# An antibody Fv against a PqqD family protein

A serine in a short loop, between a strand and a helix, lies at the centre of this site on a PqqD family protein from a Dermatophilaceae bacterium. The strand carries an arginine, and nearby helices offer several leucines and a glutamine.

Target sequence: MTDPVVTATEVADALVGDDGAVVLVVSGGQHHVLRLSLLGQAIREIAATGVPMSRLTDELVGRFGGAGADPAADVVALVNQLESAGLVRVDG

Starting Fv: VH: QVQLVESGGGVVQPGRSLRLSCAASGFAFSFYEMHWVRQAPGKGLEWVALISYDGSKKYYSDSVKGRFTISRDNSKNTLYLQLKSLRPDDTAVYYCVGDGINSAVVEGFHWGQGTLVTVSS VL: DIQMTQSPSSLSASIGDRVTITCRASRHISSRLNWYQHKPGRAPKLLIYEASSLQAGVPSRFSGSGSGTDFTFTISSLQPEDFATYYCQQDYDLPLAFGGGTKVDIK

Folding the sequences together gives this model.
Amino acid sequence: MTDPVVTATEVADALVGDDGAVVLVVSGGQHHVLRLSLLGQAIREIAATGVPMSRLTDELVGRFGGAGADPAADVVALVNQLESAGLVRVDG
Amino acid sequence: QVQLVESGGGVVQPGRSLRLSCAASGFAFSFYEMHWVRQAPGKGLEWVALISYDGSKKYYSDSVKGRFTISRDNSKNTLYLQLKSLRPDDTAVYYCVGDGINSAVVEGFHWGQGTLVTVSS
Amino acid sequence: DIQMTQSPSSLSASIGDRVTITCRASRHISSRLNWYQHKPGRAPKLLIYEASSLQAGVPSRFSGSGSGTDFTFTISSLQPEDFATYYCQQDYDLPLAFGGGTKVDIK
Repeated sequence: MTDPVVTATEVADALVGDDGAVVLVVSGGQHHVLRLSLLGQAIREIAATGVPMSRLTDELVGRFGGAGADPAADVVALVNQLESAGLVRVDG
Repeated sequence: QVQLVESGGGVVQPGRSLRLSCAASGFAFSFYEMHWVRQAPGKGLEWVALISYDGSKKYYSDSVKGRFTISRDNSKNTLYLQLKSLRPDDTAVYYCVGDGINSAVVEGFHWGQGTLVTVSS
Repeated sequence: DIQMTQSPSSLSASIGDRVTITCRASRHISSRLNWYQHKPGRAPKLLIYEASSLQAGVPSRFSGSGSGTDFTFTISSLQPEDFATYYCQQDYDLPLAFGGGTKVDIK
């Protein structure tokens, strides 16, 4: 089945801290400040140079433990949230 | 897009039981802590219960403790509230509420449209 | 348990007015304070979370400020669609607690 590649997008600025990150995203000529959770920041770090969705899922389960019966579907939902905010792109 | 859809409300007599369901979609349900909040007619909002993301911790308001049970099935993206020993003052619109602190982009609570429970003789 | 005291309980204002609602917590709650708009027959709509963070899709005329025990919610220029009841809610500790609400009527 399809195993798309998730790649973190460039952001205008970031302040990474102990509990996540604050990132500045430029979209449509506008600056947006977004707060990332530890989980959101971890996804962007793992995906910095591109990562298959299946490997991203394995890494997140390893770091944060399984959250439910279908970790893959949950990770897709988290990736979709980040993609909608312009913080990752998904290829494939 | 995030959707929370409650069902199972209705008119019941005092002392009877009812089970509410909340179908969730558009977000990583198994990472969310979930709440029930209610609003009695003409009254403000009252928190009812909380369940942790994995279902291991459950918390209740004093007004419902011992009578209501919160549960979840992460494989079905569904939150439940079992209402037992219903009283007239349990009459309210019941809202399913998702806590977005554990999402990837930090956000506030997500609310459903509610389901009405009427307890009357 | 934390009690939330919200004032005023109601107000009437004209379109274009600045509206201010206050909320006081009975104990320190840091910035763990949310503001909701609630219209009859609709779900409560989150406007502000973490005292001052604007929820996505919420117009910029809505704002919040405060920390500790005293919090303020402001509508900078009241619009016709803003008639509703507004609630504060703390999420610092259980049980979660809501203010008593402020009904805003537009003249």

All structures and outcomes here are computed rather than measured, with each change judged from a prediction of the interface. Numbering runs sequentially along each chain and follows no antibody scheme. Antibody residues are marked VH or VL, and unmarked residues belong to the target. Each mutant is made from, and compared with, the best design so far, called the template.

In the starting model, CDR-H3 hydrogen-bonds through its backbone to Arg35, Ser37 and Gln81. CDR-H1 lies against Leu39, Ala67, Asp74 and Leu78, while VL Glu50 in CDR-L2 forms a salt bridge with Arg35.

## The VH loops at the site

The first mutant changes VH serine 30 to glycine and VH valine 105 to methionine, and the predicted effect is strongly negative. In the template, VH Ser30 touches Ala67 and hydrogen-bonds to Asp74, while VH Val105 rests against Gln81 and bonds to it through the backbone. The mutant cannot be placed reliably. A loosened CDR-H1 or an overlong methionine could be responsible.

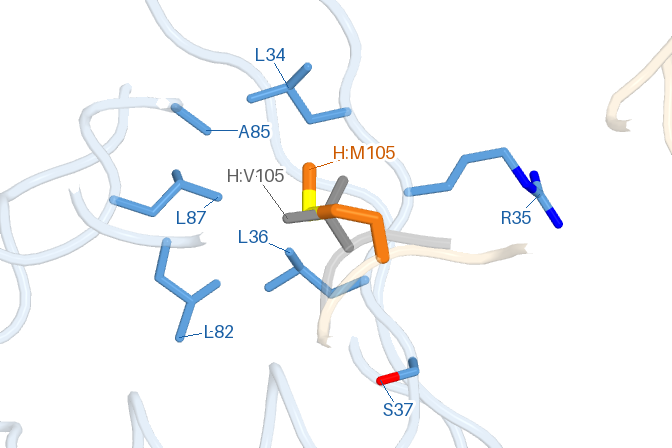
VH valine 105 to methionine near Leu36, Leu82 and Leu87, with the old side chain gray, the new one orange and target residues blue. Here and below, any dashes link polar atoms that lie close in one sampled model; only those that persist from model to model count as bonds in the text.

With VH alanine 28 to tyrosine and VH isoleucine 101 to lysine, the Fv outperforms the template in silico. VH Tyr28 keeps the alanine's contacts with Asp74 and Leu78 and also reaches Leu39, whereas VH residue 101 only grazes Ser37 before and after. VH Ser30 loses its bond to Asp74, and VH Phe31 leaves Leu78. A ring spanning the leucines is a plausible source of the gain, though neither substitution is tested alone. Both are carried into the new template.

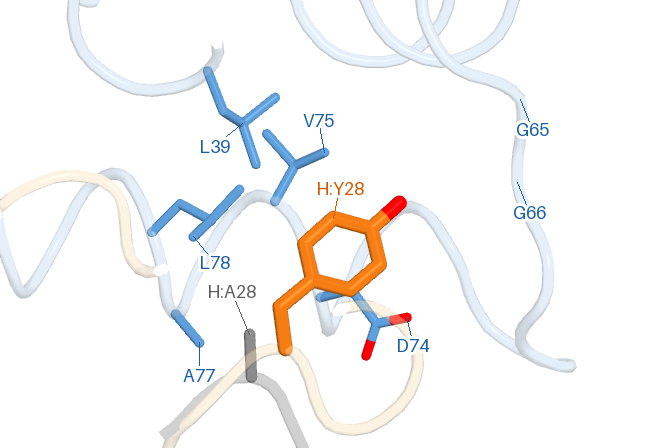
VH alanine 28 to tyrosine beside Leu39, Asp74 and Leu78.

## The CDR-H3 tip and its surroundings

Changing VH phenylalanine 31 to glycine and VH alanine 104 to serine is expected to give a much weaker binder. The template's VH Phe31 now lies against Leu39 and Phe64. VH Ala104 nestles against Leu78 and Leu82, its backbone bonded to Ser37 and Gln81. No dependable model of this complex emerges, but both substitutions presumably weaken nonpolar contact, one by deleting a ring and the other by putting a hydroxyl among leucines.

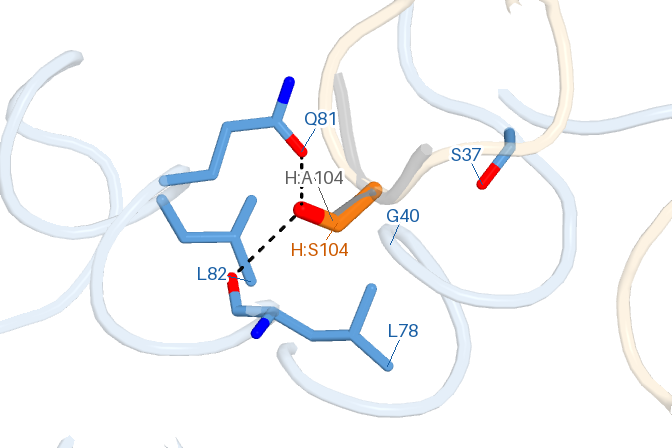
VH alanine 104 to serine among Ser37, Leu78, Gln81 and Leu82.

VH alanine 104 to aspartate, paired with VH valine 105 to alanine, has a large negative predicted effect. The binding geometry is left unresolved. If the loop stayed in place, a carboxylate would face Leu78 and Leu82, which cannot compensate it for lost water, and less side chain would remain to cover Gln81.

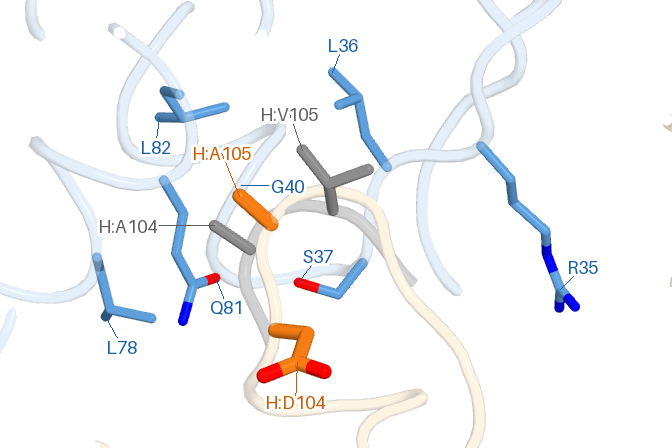
VH alanine 104 to aspartate and VH valine 105 to alanine near Ser37, Leu78, Gln81 and Leu82.

The mutant carrying VH tyrosine 28 to threonine and VH valine 106 to phenylalanine underperforms badly in silico. In the template, VH Val106 pairs backbone to backbone with Arg35 and fits along Arg35, Leu36 and Ser37. The mutant's position is uncertain. Phenylalanine may be too bulky for that stretch, and threonine is probably too short to reach Leu39 as tyrosine does.

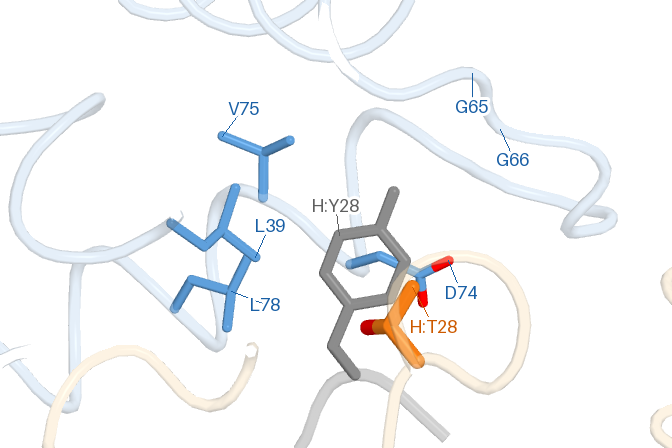
VH tyrosine 28 to threonine beside Leu39, Asp74 and Leu78.

For VH glycine 26 to proline with VH serine 103 to glutamine, the prediction is a far weaker binder. The glycine's faint contact with Ala77 disappears, while VH Gln103 retains the backbone bond to Ser37 and adds contact with Gln81. The Fv shifts, so that VH Tyr28 gains Ala77 and VH Phe31 trades Phe64 for Asp74 and Leu78. The added contacts may simply reflect a less favorable seating of the whole antibody.

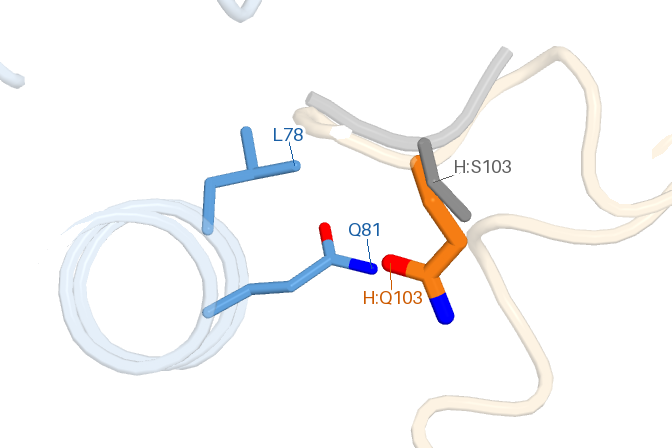
VH serine 103 to glutamine next to Leu78 and Gln81.

## CDR-H1 and the patch around Leu39

Substituting VH glycine 26 to asparagine and VH phenylalanine 31 to serine has a negative predicted effect. VH residue 26 stays at the margin, brushing Ala77. VH Ser31 only skims Leu39, where the ring engages both Leu39 and Phe64, so lost hydrophobic contact is the likelier explanation.

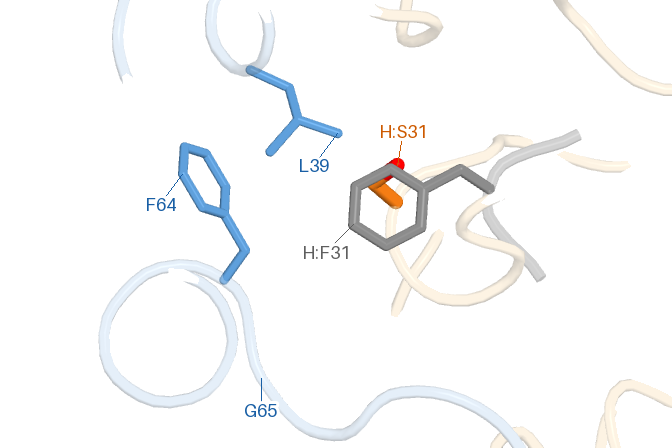
VH phenylalanine 31 to serine facing Leu39, Phe64 and Gly65.

A mutant combining VH tyrosine 28 to isoleucine with VH phenylalanine 31 to asparagine falls far below the template in silico. VH Ile28 holds Asp74 and Leu78 but misses Leu39, and VH Asn31 makes only glancing contact with Leu39 and Phe64. Withdrawing both rings from Leu39 may explain the size of the loss.

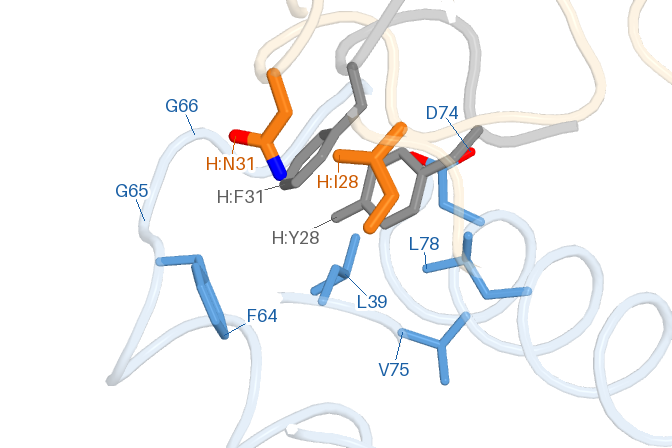
VH tyrosine 28 to isoleucine and VH phenylalanine 31 to asparagine around Leu39, Phe64, Asp74 and Leu78.

VH phenylalanine 31 to histidine and VL glutamate 50 to isoleucine together yield a much weaker expected binder. No trustworthy arrangement is found. Histidine keeps a ring but is more polar, probably a poorer match for Leu39 and Phe64, and isoleucine cannot form the salt bridge to Arg35. The two costs cannot be separated.

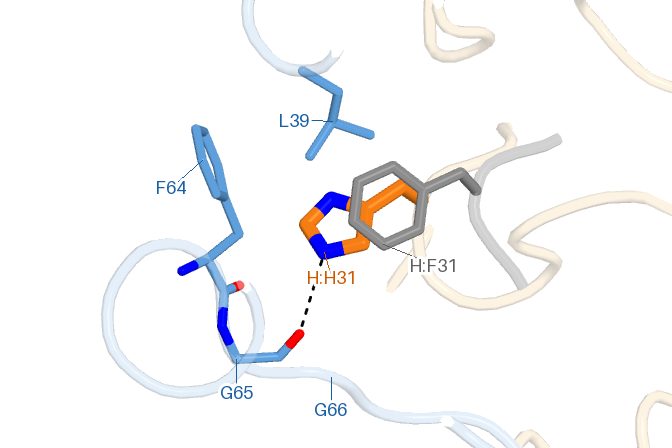
VH phenylalanine 31 to histidine beside Leu39 and Phe64.

The predicted effect of VH tyrosine 28 to lysine plus VH valine 106 to glutamate is sharply negative. This complex also lacks a settled geometry. Both substitutions bring charge to places where the template touches leucines: Leu39 and Leu78 for the first, Leu36 for the second. Any attraction between the glutamate and Arg35 appears insufficient to rescue the pair.

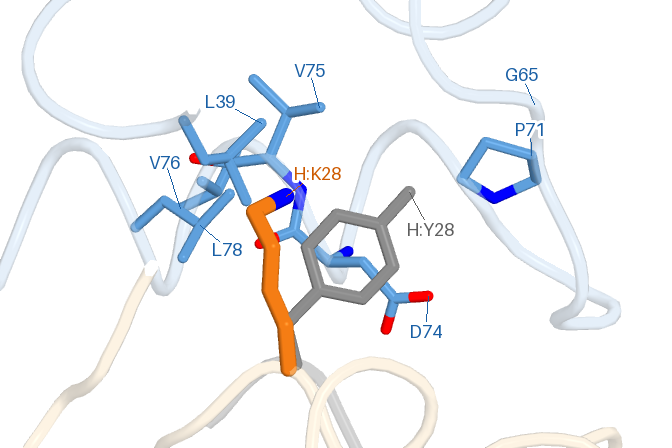
VH tyrosine 28 to lysine, overlaid on the template's pose, near Leu39, Asp74 and Leu78.

## The rim and the Arg35 strand

With VH tyrosine 32 to tryptophan and VH glutamate 107 to aspartate, the Fv is expected to be a stronger binder. Neither aromatic residue makes consistent contact with the target, and the shorter aspartate gives up the glutamate's hydrogen bond to Gln81, keeping only a light touch. These contacts do not explain the gain. The mutant becomes the template, with both substitutions retained.

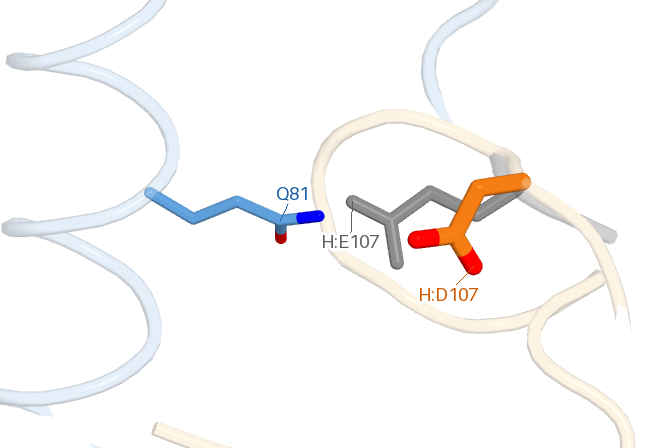
VH glutamate 107 to aspartate beside Gln81.

Next come VH asparagine 102 to glycine and VH valine 106 to phenylalanine, which underperform by a wide margin in silico. VH residue 102 remains peripheral, brushing Leu39 and Leu78 instead of Ser37 and Leu39. VH Phe106 preserves the backbone bond and contact with Arg35 but loses Leu36 and Ser37. This suggests that compact valine fits the strand better, although glycine may also loosen the loop.

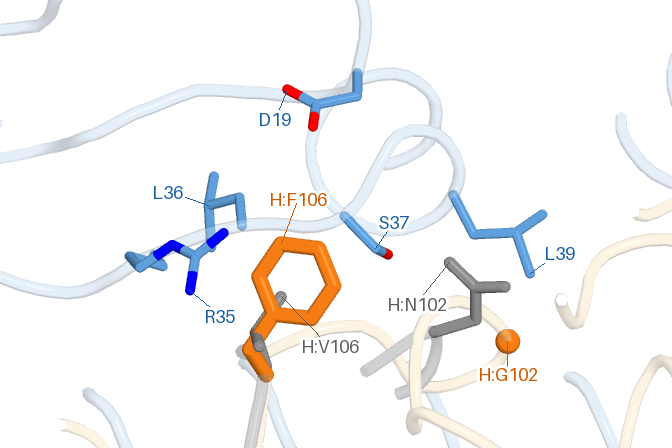
VH asparagine 102 to glycine and VH valine 106 to phenylalanine near Arg35, Leu36, Ser37 and Leu39.

## Around Ser37 and Gln81

Pairing VH tyrosine 28 to isoleucine with VH serine 103 to threonine has a strongly negative predicted effect. In this template, VH Tyr28 lies on Leu39 and Leu78, and the backbone of VH Ser103 bonds to Ser37. The mutant's contacts cannot be assigned with confidence. Isoleucine may again miss Leu39, while the branched threonine could alter the shape of CDR-H3.

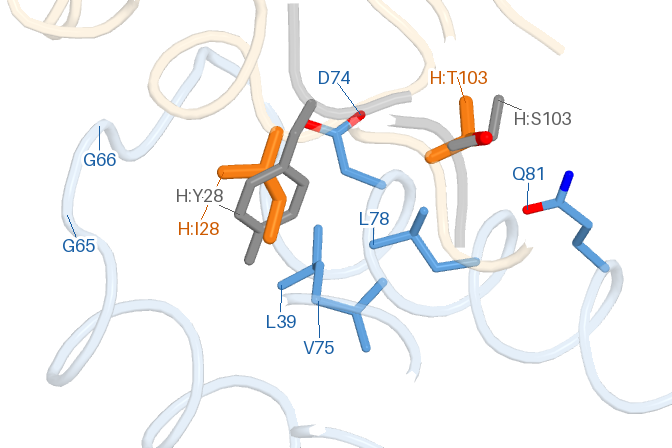
VH tyrosine 28 to isoleucine and VH serine 103 to threonine with Leu39, Leu78 and Gln81.

VH serine 30 to glutamine, together with VH valine 105 to asparagine, is predicted to weaken binding greatly. VH Ser30 by now hydrogen-bonds to the backbone of Gly66, and VH Val105 still holds Gln81. The mutant has no clear docking position. Glutamine may be too long for the serine's bond, and asparagine replaces a nonpolar surface with an amide that needs partners.

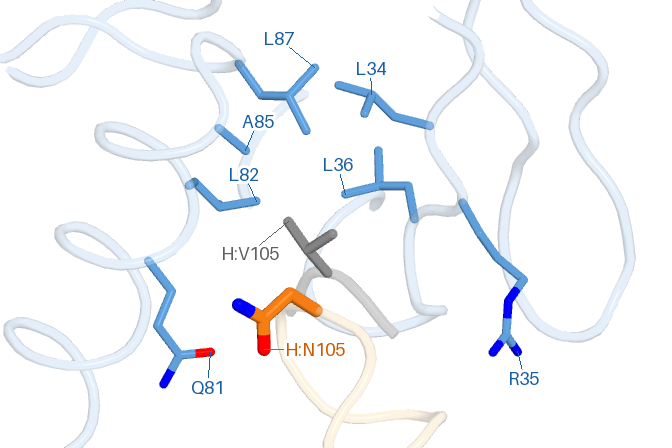
VH valine 105 to asparagine near Leu36, Gln81, Leu82 and Leu87.

An Fv bearing VH lysine 101 to serine and VH valine 106 to tryptophan underperforms severely in silico. Its placement is unreliable. Because the lysine only grazes Ser37, whereas the valine fits along Arg35, Leu36 and Ser37, the bulky indole is the more probable cause.

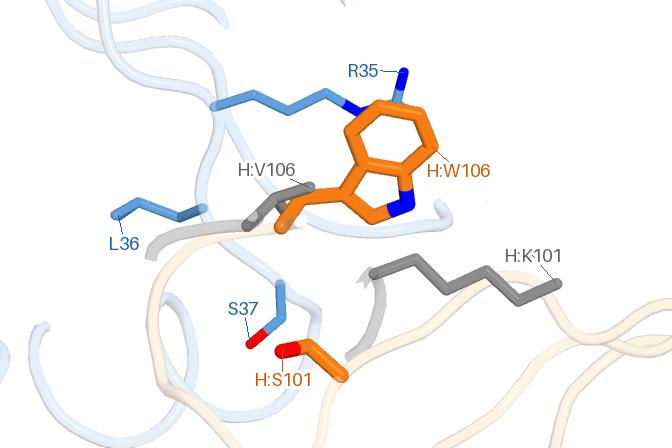
VH lysine 101 to serine and VH valine 106 to tryptophan with Arg35, Leu36 and Ser37.

For VH phenylalanine 27 to tyrosine and VH alanine 104 to tyrosine, the predicted effect is heavily negative. VH Phe27 scarcely meets Asp74 in the template, while VH Ala104 sits close against Leu78 and Leu82. The mutant gives no convincing complex. A tyrosine probably cannot occupy the methyl group's space without pushing the backbone away from Ser37 and Gln81.

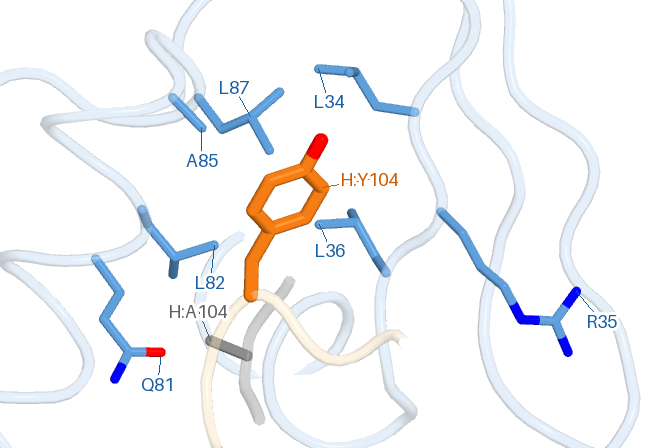
VH alanine 104 to tyrosine near Leu36, Gln81, Leu82 and Leu87.

## The whole interface

The best design carries four substitutions, all in VH: alanine 28 to tyrosine, tyrosine 32 to tryptophan, isoleucine 101 to lysine and glutamate 107 to aspartate. It far outperforms the starting Fv in silico, and its interface is modelled with moderate confidence.

Final Fv: VH: QVQLVESGGGVVQPGRSLRLSCAASGFYFSFWEMHWVRQAPGKGLEWVALISYDGSKKYYSDSVKGRFTISRDNSKNTLYLQLKSLRPDDTAVYYCVGDGKNSAVVDGFHWGQGTLVTVSS VL: DIQMTQSPSSLSASIGDRVTITCRASRHISSRLNWYQHKPGRAPKLLIYEASSLQAGVPSRFSGSGSGTDFTFTISSLQPEDFATYYCQQDYDLPLAFGGGTKVDIK

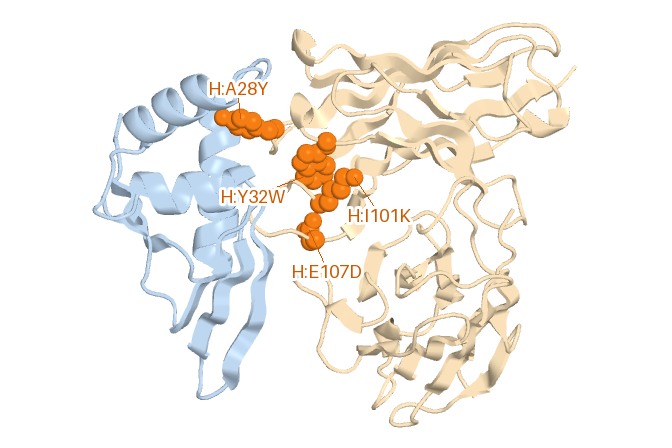
The final complex, with the target pale blue, the Fv pale orange and side chains that differ from the start as orange spheres.

The predictions favor a CDR-H3 that bonds through its backbone to Arg35, Ser37 and Gln81 and keeps its side chains compact. That means a small VH Ser103, the methyl of VH Ala104 against Leu78 and Leu82, and nonpolar VH Val105 and VH Val106 against Gln81 and the strand. In CDR-H1 they favor aromatic rings, with VH Tyr28 across Leu39 and Leu78 and VH Phe31 against Leu39 and Phe64, alongside a small hydrogen-bonding VH Ser30. VH Trp32 and VH Asp107 are favored as a pair, for reasons the contacts leave open.

Every mutant carries two substitutions, so preferences at single positions remain inferences. With that caution, the predictions argue against adding bulk, polarity or charge at VH positions 103 to 106, and against replacing the rings at VH positions 28 and 31 with smaller or charged side chains.